# Reading a Binder Interface: Mutations Against a DUF6894 Domain

What does a binder do with Y12, an aromatic ring held out on a loop of its target? The target here is a DUF6894 domain-containing protein from Sphingomonas. Around Y12 lie a strand edge with N10, F14 and T15, an acidic stretch with D17, E19 and E21, and a helix carrying S36, I40 and D43.

Target: MAHYYLNLINGYGFTPDQEGEDFPDLDAARERAKESVRSILSDEIKSAGLINLRGRIDIADHRGAVVTTLPFRDAIELKLDDSPPEREAK

The binder is a 77-residue minibinder with three helices. In the starting model, its L3, L58, E61 and Q62 gather around the target's Y12, its R73 faces the acidic stretch, and its M69 lies against the target's helix.

Starting design: QELSEEQNKKIYEVSKILFKEVIKEIKKKGKYDEEYGRKKVYEYIEEYFKKEGLNNELYYEQFRNVMLMKVVRYLSQ

The two are predicted to dock like this:
Amino acid sequence: MAHYYLNLINGYGFTPDQEGEDFPDLDAARERAKESVRSILSDEIKSAGLINLRGRIDIADHRGAVVTTLPFRDAIELKLDDSPPEREAK
Amino acid sequence: QELSEEQNKKIYEVSKILFKEVIKEIKKKGKYDEEYGRKKVYEYIEEYFKKEGLNNELYYEQFRNVMLMKVVRYLSQ
């Protein structure tokens, strides 16, 4: 178990996670960061039809050191060109 | 780059208070419903912005993002 902080950085600024959370390992913290980003992005898609990938989550340890980063784009998979037709998006 | 350090501190502090109310509403519903939780997040943030005379969209969106992260954390327990 290790305590990690999921800090949100985007074009609006830096919002630190003051509480953090205990995880079995760093991979579990990264999965939680992906879930959090997906929640943010899906909300923006639903409410505004917007996919805003300008941002990241910095995962910090108990000393405040950033041990890894998760750019918003790494929480999702985009298929844009050469996709089988059947859609009107992108 | 547009949000001040004071605004970021406020997001953290106020989101804790608002999130406690959101959790009460989710628990009153009696079952897990992410869409209901999201709806309550918006309602409480909008009420706070009205009370404080706030109209900064960047600030609103960052508030919302922090609240959504708290919901994910709560539901993943």

Structures and binding outcomes alike are computed from predicted models, not measured in a laboratory. Each variant below is compared with the reference, the best design so far, which at first is the starting design.

## R73K

Problem: Position 73 is near the end of the binder's helix 3. Does R73K weaken or strengthen predicted binding to the target?

Solution: It weakens it, by prediction. In the reference, R73 forms salt bridges with the target's D17 and E21 and packs against E21. K73 keeps the positive charge but pairs with E19 instead, adding a hydrogen bond to the backbone of G20. The binder's S76 also gains a hydrogen bond to the target's R32. A likely reason is that lysine, with its single charged amine, serves two acids less well than arginine's broader charged group. The reference keeps R73.

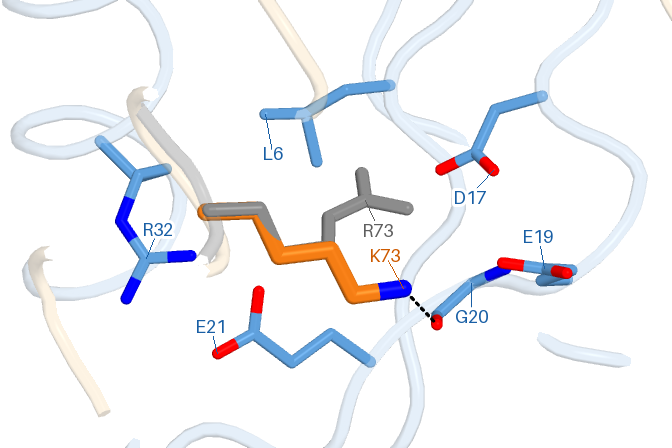
Close-up of R73K, with the old side chain in gray, the new one in orange and target residues in blue, including D17, E19 and E21. Only one of the repeated predictions is pictured each time, with dashes for its possible hydrogen bonds; the text follows the consensus of the predictions, so the two can differ.

## N8G

Problem: Position 8 is in helix 1 of the binder. True or false: compared with the reference, N8G changes predicted binding to the target very little.

Solution: False; predicted binding improves. This is surprising at first, because N8 makes hydrogen bonds to the backbone of the target's F14 and to T15, while G8 has no side chain and only grazes that area. The neighbors change too. The binder's K9 now packs against the target's P16 and makes a backbone hydrogen bond to Q18, and the binder's Y12 gains a hydrogen bond to D17. The binder's E61 loses its hydrogen bond to the target's Y12. Perhaps the new contacts nearby outweigh those given up. N8G is carried forward into the reference.

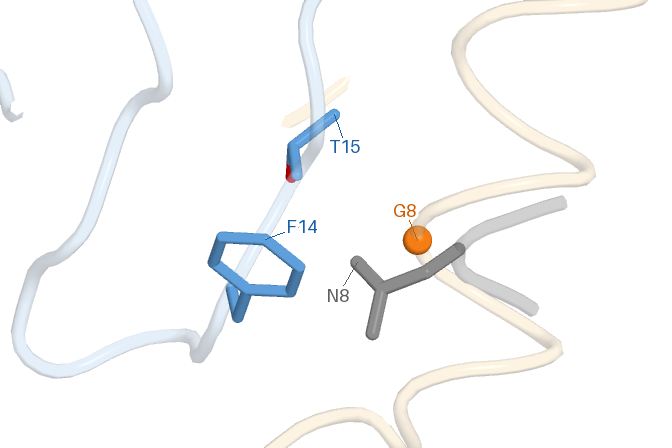
Close-up of N8G beside the target's F14 and T15.

## G8I and Y12P

Problem: Two mutations arrive together in helix 1. When comparing with the reference, could you kindly tell me if the G8I and Y12P version has improved predicted binding to the target?

Solution: No, predicted binding is on a par. I8 makes only slight contact with the target's F14. The binder's Y12 had hydrogen bonds to D17 and E19 and packed along D17, Q18 and E19; P12 packs on P16 and Q18 alone. The binder's I11 gains packing on T15, while E2, L3 and K9 each lose a contact. The contacts don't explain why so many losses cost so little, and the pair can't be separated. The reference stays as it was.

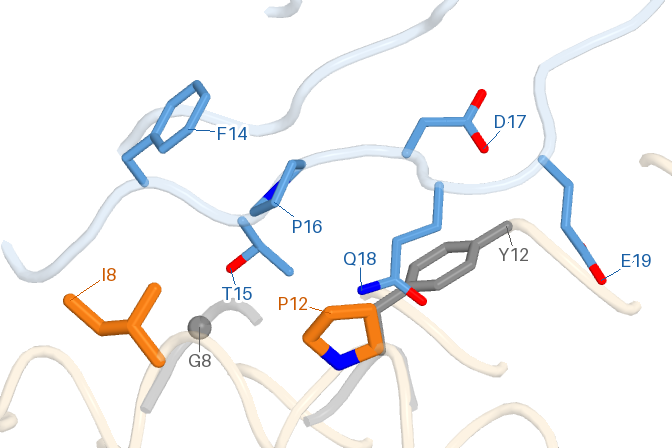
Close-up of Y12P and G8I, with target residues F14 to E19.

## R38N

Problem: Position 38 is in helix 2 of the binder. Does R38N weaken or strengthen predicted binding to the target?

Solution: Neither; the prediction holds steady. R38 has a salt bridge with the target's D43 but also sits close to K46, which carries the same charge. N38 does little more than brush S39, and the binder's L3 loses its packing on the target's Y12. One inference is that an attraction and a repulsion disappear together and roughly cancel. R38 remains in the reference.

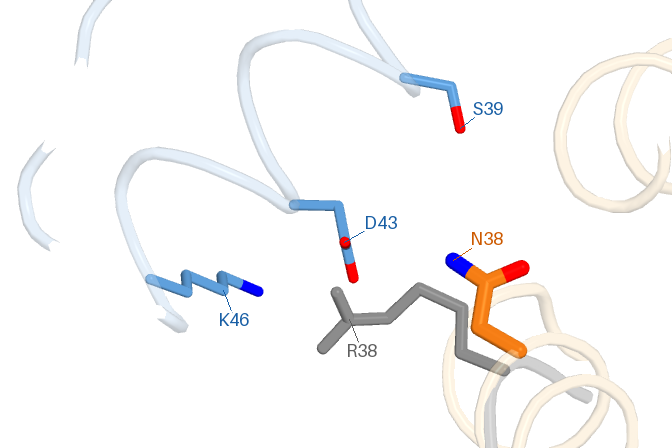
Close-up of R38N, with the target's S39, D43 and K46.

## E61L

Problem: Position 61 is in helix 3, facing the target's Y12. True or false: compared with the reference, E61L changes predicted binding to the target very little.

Solution: False; predicted binding improves. E61 packs against the target's Y12, but its negative charge lies close to the target's E44. L61 still packs against Y12, without that charge. Elsewhere, the binder's E35 gains a salt bridge with the target's K46. Leucine probably suits the spot because it is nonpolar, like much of the tyrosine ring, and removes a repulsion. E61L joins N8G in the reference.

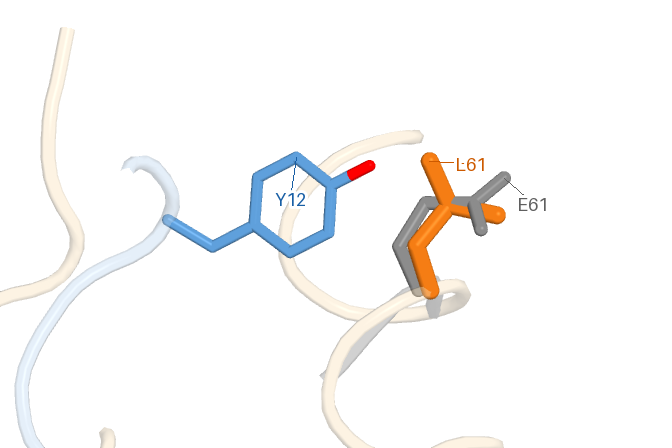
Close-up of E61L against the target's Y12.

## K16P and E34M

Problem: K16P is in helix 1 and E34M in helix 2. When comparing with the reference, could you kindly tell me if the version with both has improved predicted binding to the target?

Solution: No, predicted binding declines sharply. The binder's K16 packs on the target's E19, whereas its replacement, P16, makes only slight contact with Q18. Position 34 has a marginal contact with S39 before and after. The binder's K9 loses both its packing on the target's P16 and its backbone hydrogen bond to Q18, and the binder's Y12 exchanges its hydrogen bond to D17 for other contacts. Proline often disturbs a helix, which may contribute, but neither mutation is tested alone. Both are dropped.

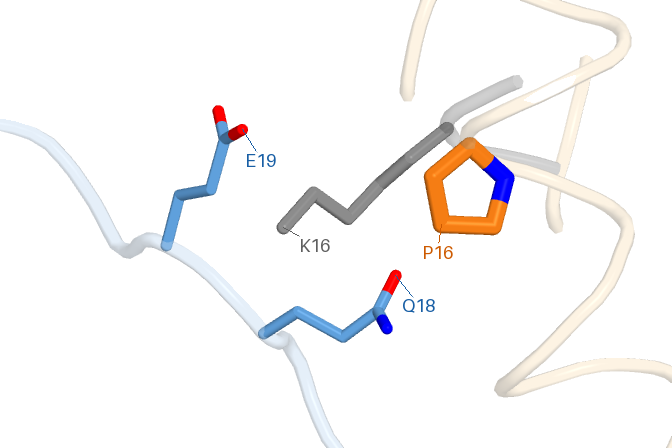
Close-up of K16P, with the target's Q18 and E19.

## L58D and M69I

Problem: Both positions are in helix 3, with 58 near the target's Y12 and 69 over its helix. Do L58D and M69I together weaken or strengthen predicted binding to the target?

Solution: They weaken it, by prediction. D58 still packs against the target's Y12, as L58 did. I69 keeps contact with L8, S36 and I40 but loses I57, which M69 reached. The binder's E2 also loses its packing on Y12, and E35 its salt bridge with K46. A charged group at 58 is probably a poorer partner for an aromatic ring than leucine, though the shares of the two mutations remain unknown. The reference keeps L58 and M69.

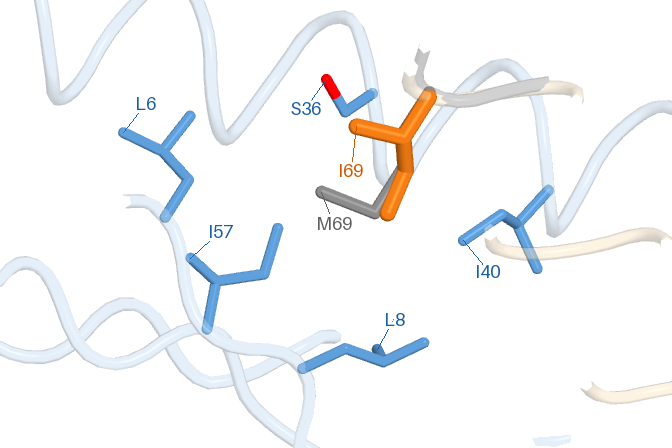
Close-up of M69I, with the target's L8, S36, I40 and I57.

## Y42N

Problem: Position 42 is in helix 2, near the target's D43. True or false: compared with the reference, Y42N changes predicted binding to the target very little.

Solution: False; predicted binding deteriorates. Y42 packs on D43 and shares a hydrogen bond with it, while N42 has no lasting contact with the target. The binder's R64 gains packing on D43 but gives up its salt bridge with E44, and E2 no longer packs on the target's Y12. The likely loss is the ring, since asparagine is too small to fill its place. The reference keeps Y42.

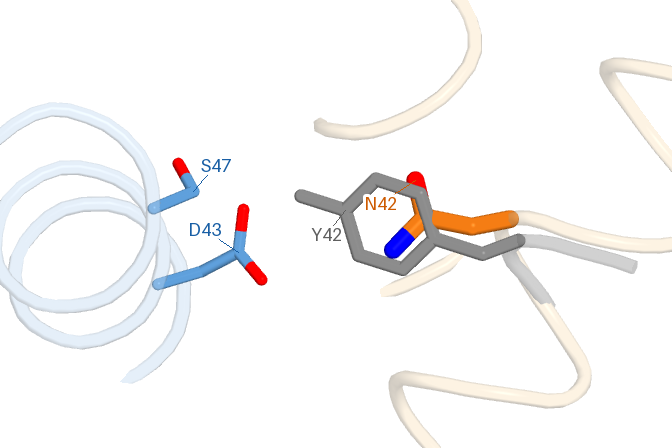
Close-up of Y42N, with the target's D43 and S47.

## E2K

Problem: Position 2 is in the loop before helix 1. When comparing with the reference, could you kindly tell me if the E2K version has improved predicted binding to the target?

Solution: No, predicted binding is on a par. E2 packs on the target's Y12 and G13; K2 keeps Y12 and loses G13. Reversing the charge has little predicted effect, perhaps because neither residue pairs with a charged partner on the target. E2 stays.

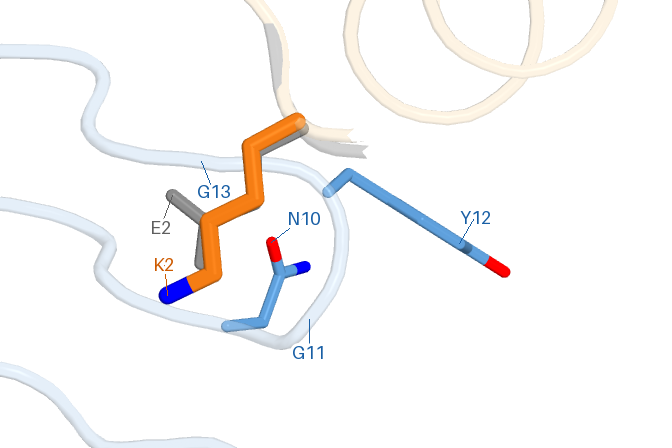
Close-up of E2K, with the target's Y12 and G13.

## E5T

Problem: Position 5 is at the start of helix 1. Does E5T weaken or strengthen predicted binding to the target?

Solution: Neither; the prediction is steady. E5 has no lasting contact with the target, and T5 packs on F14. Threonine is small, so the added contact is probably too minor to matter. E5 stays in the reference.

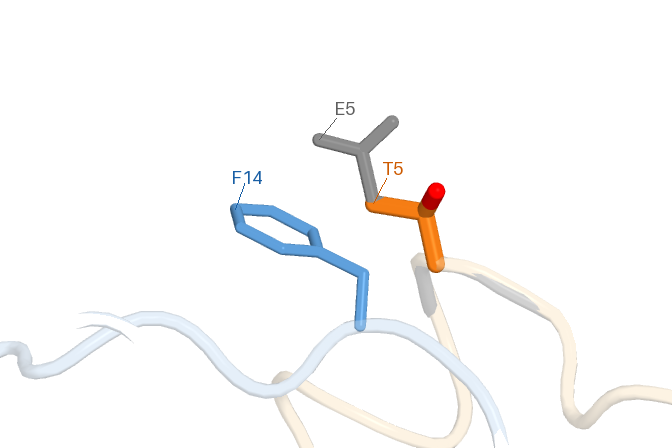
Close-up of E5T beside the target's F14.

## E2L and L61Y

Problem: One mutation is in the opening loop, the other in helix 3. True or false: compared with the reference, E2L and L61Y together change predicted binding to the target very little.

Solution: True. L2 packs on the target's G11 and Y12, where E2 touched Y12 and G13. Y61 packs on Y12, as L61 did. The binder's R64 exchanges its salt bridge with E44 for a hydrogen bond to S47. Both new side chains still meet the target's ring, which may be why the prediction barely moves. Neither mutation is kept.

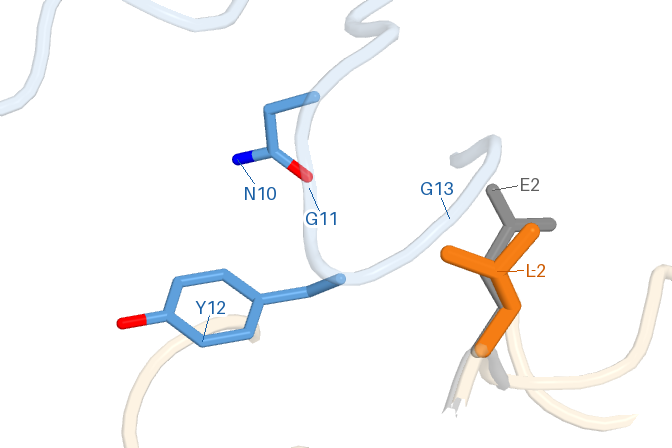
Close-up of E2L, with the target's G11, Y12 and G13.

## Q62F

Problem: Position 62 is in the middle of helix 3. When comparing with the reference, could you kindly tell me if the Q62F version has improved predicted binding to the target?

Solution: No, predicted binding declines sharply. Q62 forms hydrogen bonds to the target's N10 and T15 and packs on L8 and Y12. F62 packs on N10, G13, F14 and T15 but cannot make hydrogen bonds with its side chain, so these polar partners probably go unsatisfied. In helix 1, the binder's K9 loses its contacts with P16 and Q18, and Y12 its hydrogen bond to D17. The reference keeps Q62.

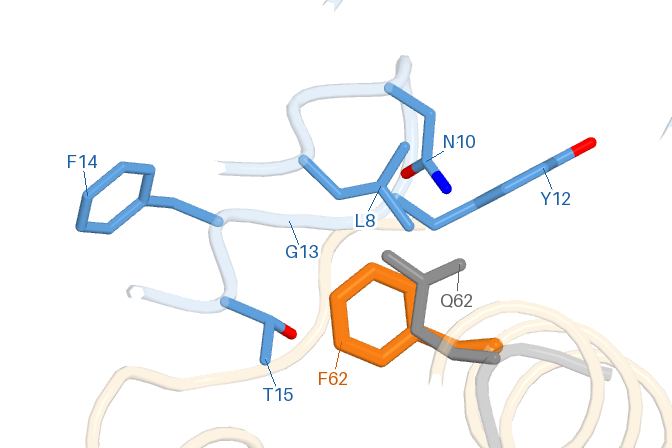
Close-up of Q62F, with the target's N10, Y12, F14 and T15.

## Y42F and Y59E

Problem: Y42F is in helix 2 and Y59E in helix 3. Do they together weaken or strengthen predicted binding to the target?

Solution: They strengthen it, by prediction. F42 still packs on the target's D43 but lacks the hydrogen bond Y42 made. Position 59 has no lasting contact either way. The binder's R73 gains packing on G20, while R64 loses its salt bridge with E44 and S76 its hydrogen bonds to R32 and E35. The contacts don't explain the gain, and neither mutation is isolated. Both join N8G and E61L in the reference.

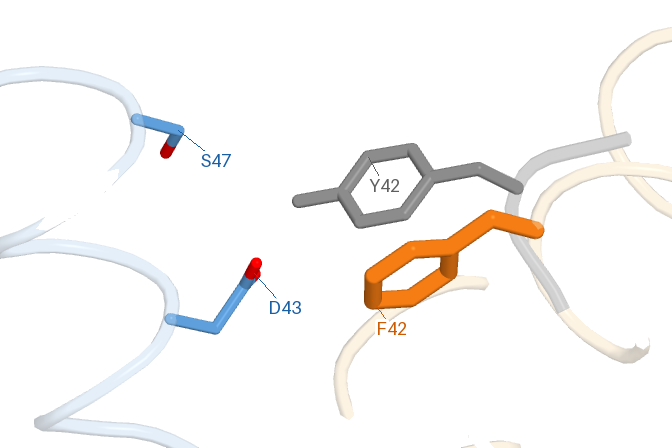
Close-up of Y42F, with the target's D43 and S47.

## Y12R

Problem: Position 12 of the binder, in helix 1, faces the target's acidic stretch. True or false: compared with the reference, Y12R changes predicted binding to the target very little.

Solution: False; predicted binding deteriorates badly. The binder's Y12 has hydrogen bonds to D17 and E19 and packs on D17, Q18 and E19. R12 packs on T15, P16 and Q18, and forms no salt bridge despite the acids nearby. K9 loses its contacts with P16 and Q18, and E2 its packing on G13. Lost hydrogen bonds alone are a doubtful explanation, since the earlier variant with Y12P gave them up too and held level. The reference keeps Y12.

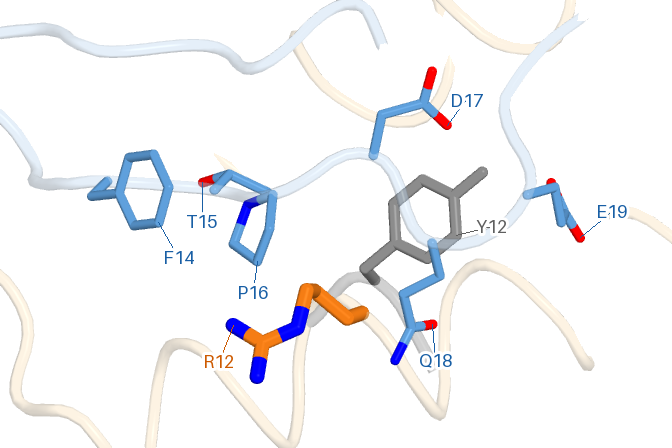
Close-up of Y12R, with the target's T15 to E19.

## E13D and K70R

Problem: E13D is in helix 1 and K70R in helix 3. When comparing with the reference, could you kindly tell me if the version with both has improved predicted binding to the target?

Solution: No, predicted binding declines. D13 gains a hydrogen bond to the target's Q18, and R70 keeps the salt bridge with E19 that K70 made. The binder's R73, however, loses both its hydrogen bond to the backbone of G20 and its packing there. That loss may matter, but the two mutations can't be judged separately. Neither is kept.

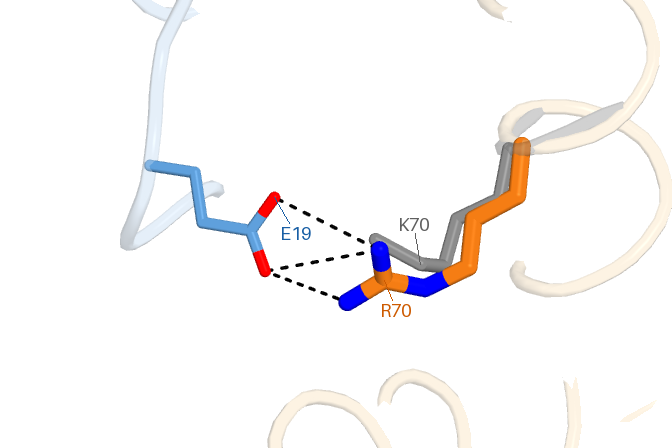
Close-up of K70R beside the target's E19.

## E2I

Problem: Position 2 returns, now with a nonpolar branched side chain. Does E2I weaken or strengthen predicted binding to the target?

Solution: Neither; the prediction is steady. E2 packs on the target's G13, and so does I2. With the same contact kept, little change is plausible. E2 stays.

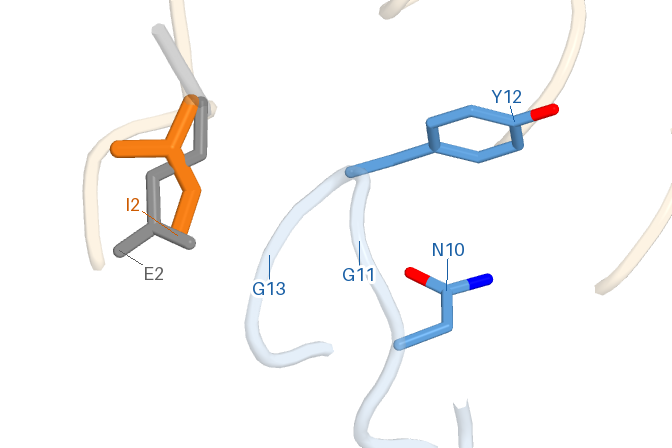
Close-up of E2I, with the target's Y12 and G13.

## The resulting design

The overall best is the starting design with N8G, E61L, Y42F and Y59E. Its predicted binding is far better than the start's, and its modelled interface is confident.

Final design: QELSEEQGKKIYEVSKILFKEVIKEIKKKGKYDEEYGRKKVFEYIEEYFKKEGLNNELEYLQFRNVMLMKVVRYLSQ

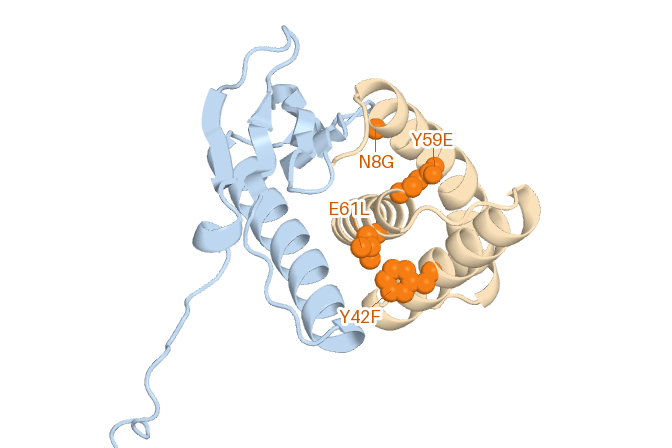
The whole final complex, target in pale blue and binder in pale orange, with the side chains that differ from the start as orange spheres.

## What does this target want from a binder?

The predictions favor nonpolar side chains around the target's Y12. Leucine at 61 does better than glutamate there, and leucine at 58 looks worth keeping, though L58D was tested only alongside M69I. Beside that ring, position 62 needs a polar side chain: glutamine reaches N10 and T15, and phenylalanine is strongly disfavored.

The acidic stretch calls for positive charge, and its form matters. At 73, arginine is favored over lysine. At 70, lysine pairs with E19, and arginine shows no advantage in the one pair that included it. Charge alone is not enough, however: arginine at 12 fares far worse than tyrosine. Lysine at 16 is also a sensible choice, since the pair containing K16P fell sharply.

Over the target's helix, M69 covers L8, S36, I40 and I57. Near D43, position 42 favors an aromatic ring over asparagine; phenylalanine was tried only with Y59E, so its own share is uncertain. At 8, glycine is favored over asparagine, even at the cost of direct hydrogen bonds.

Positions 2, 5 and 38 tolerate the single changes tried, so they offer freedom more than gain. The main things to avoid are a bulky nonpolar group at 62, arginine at 12, the loss of the ring at 42 and, more tentatively, proline at 16.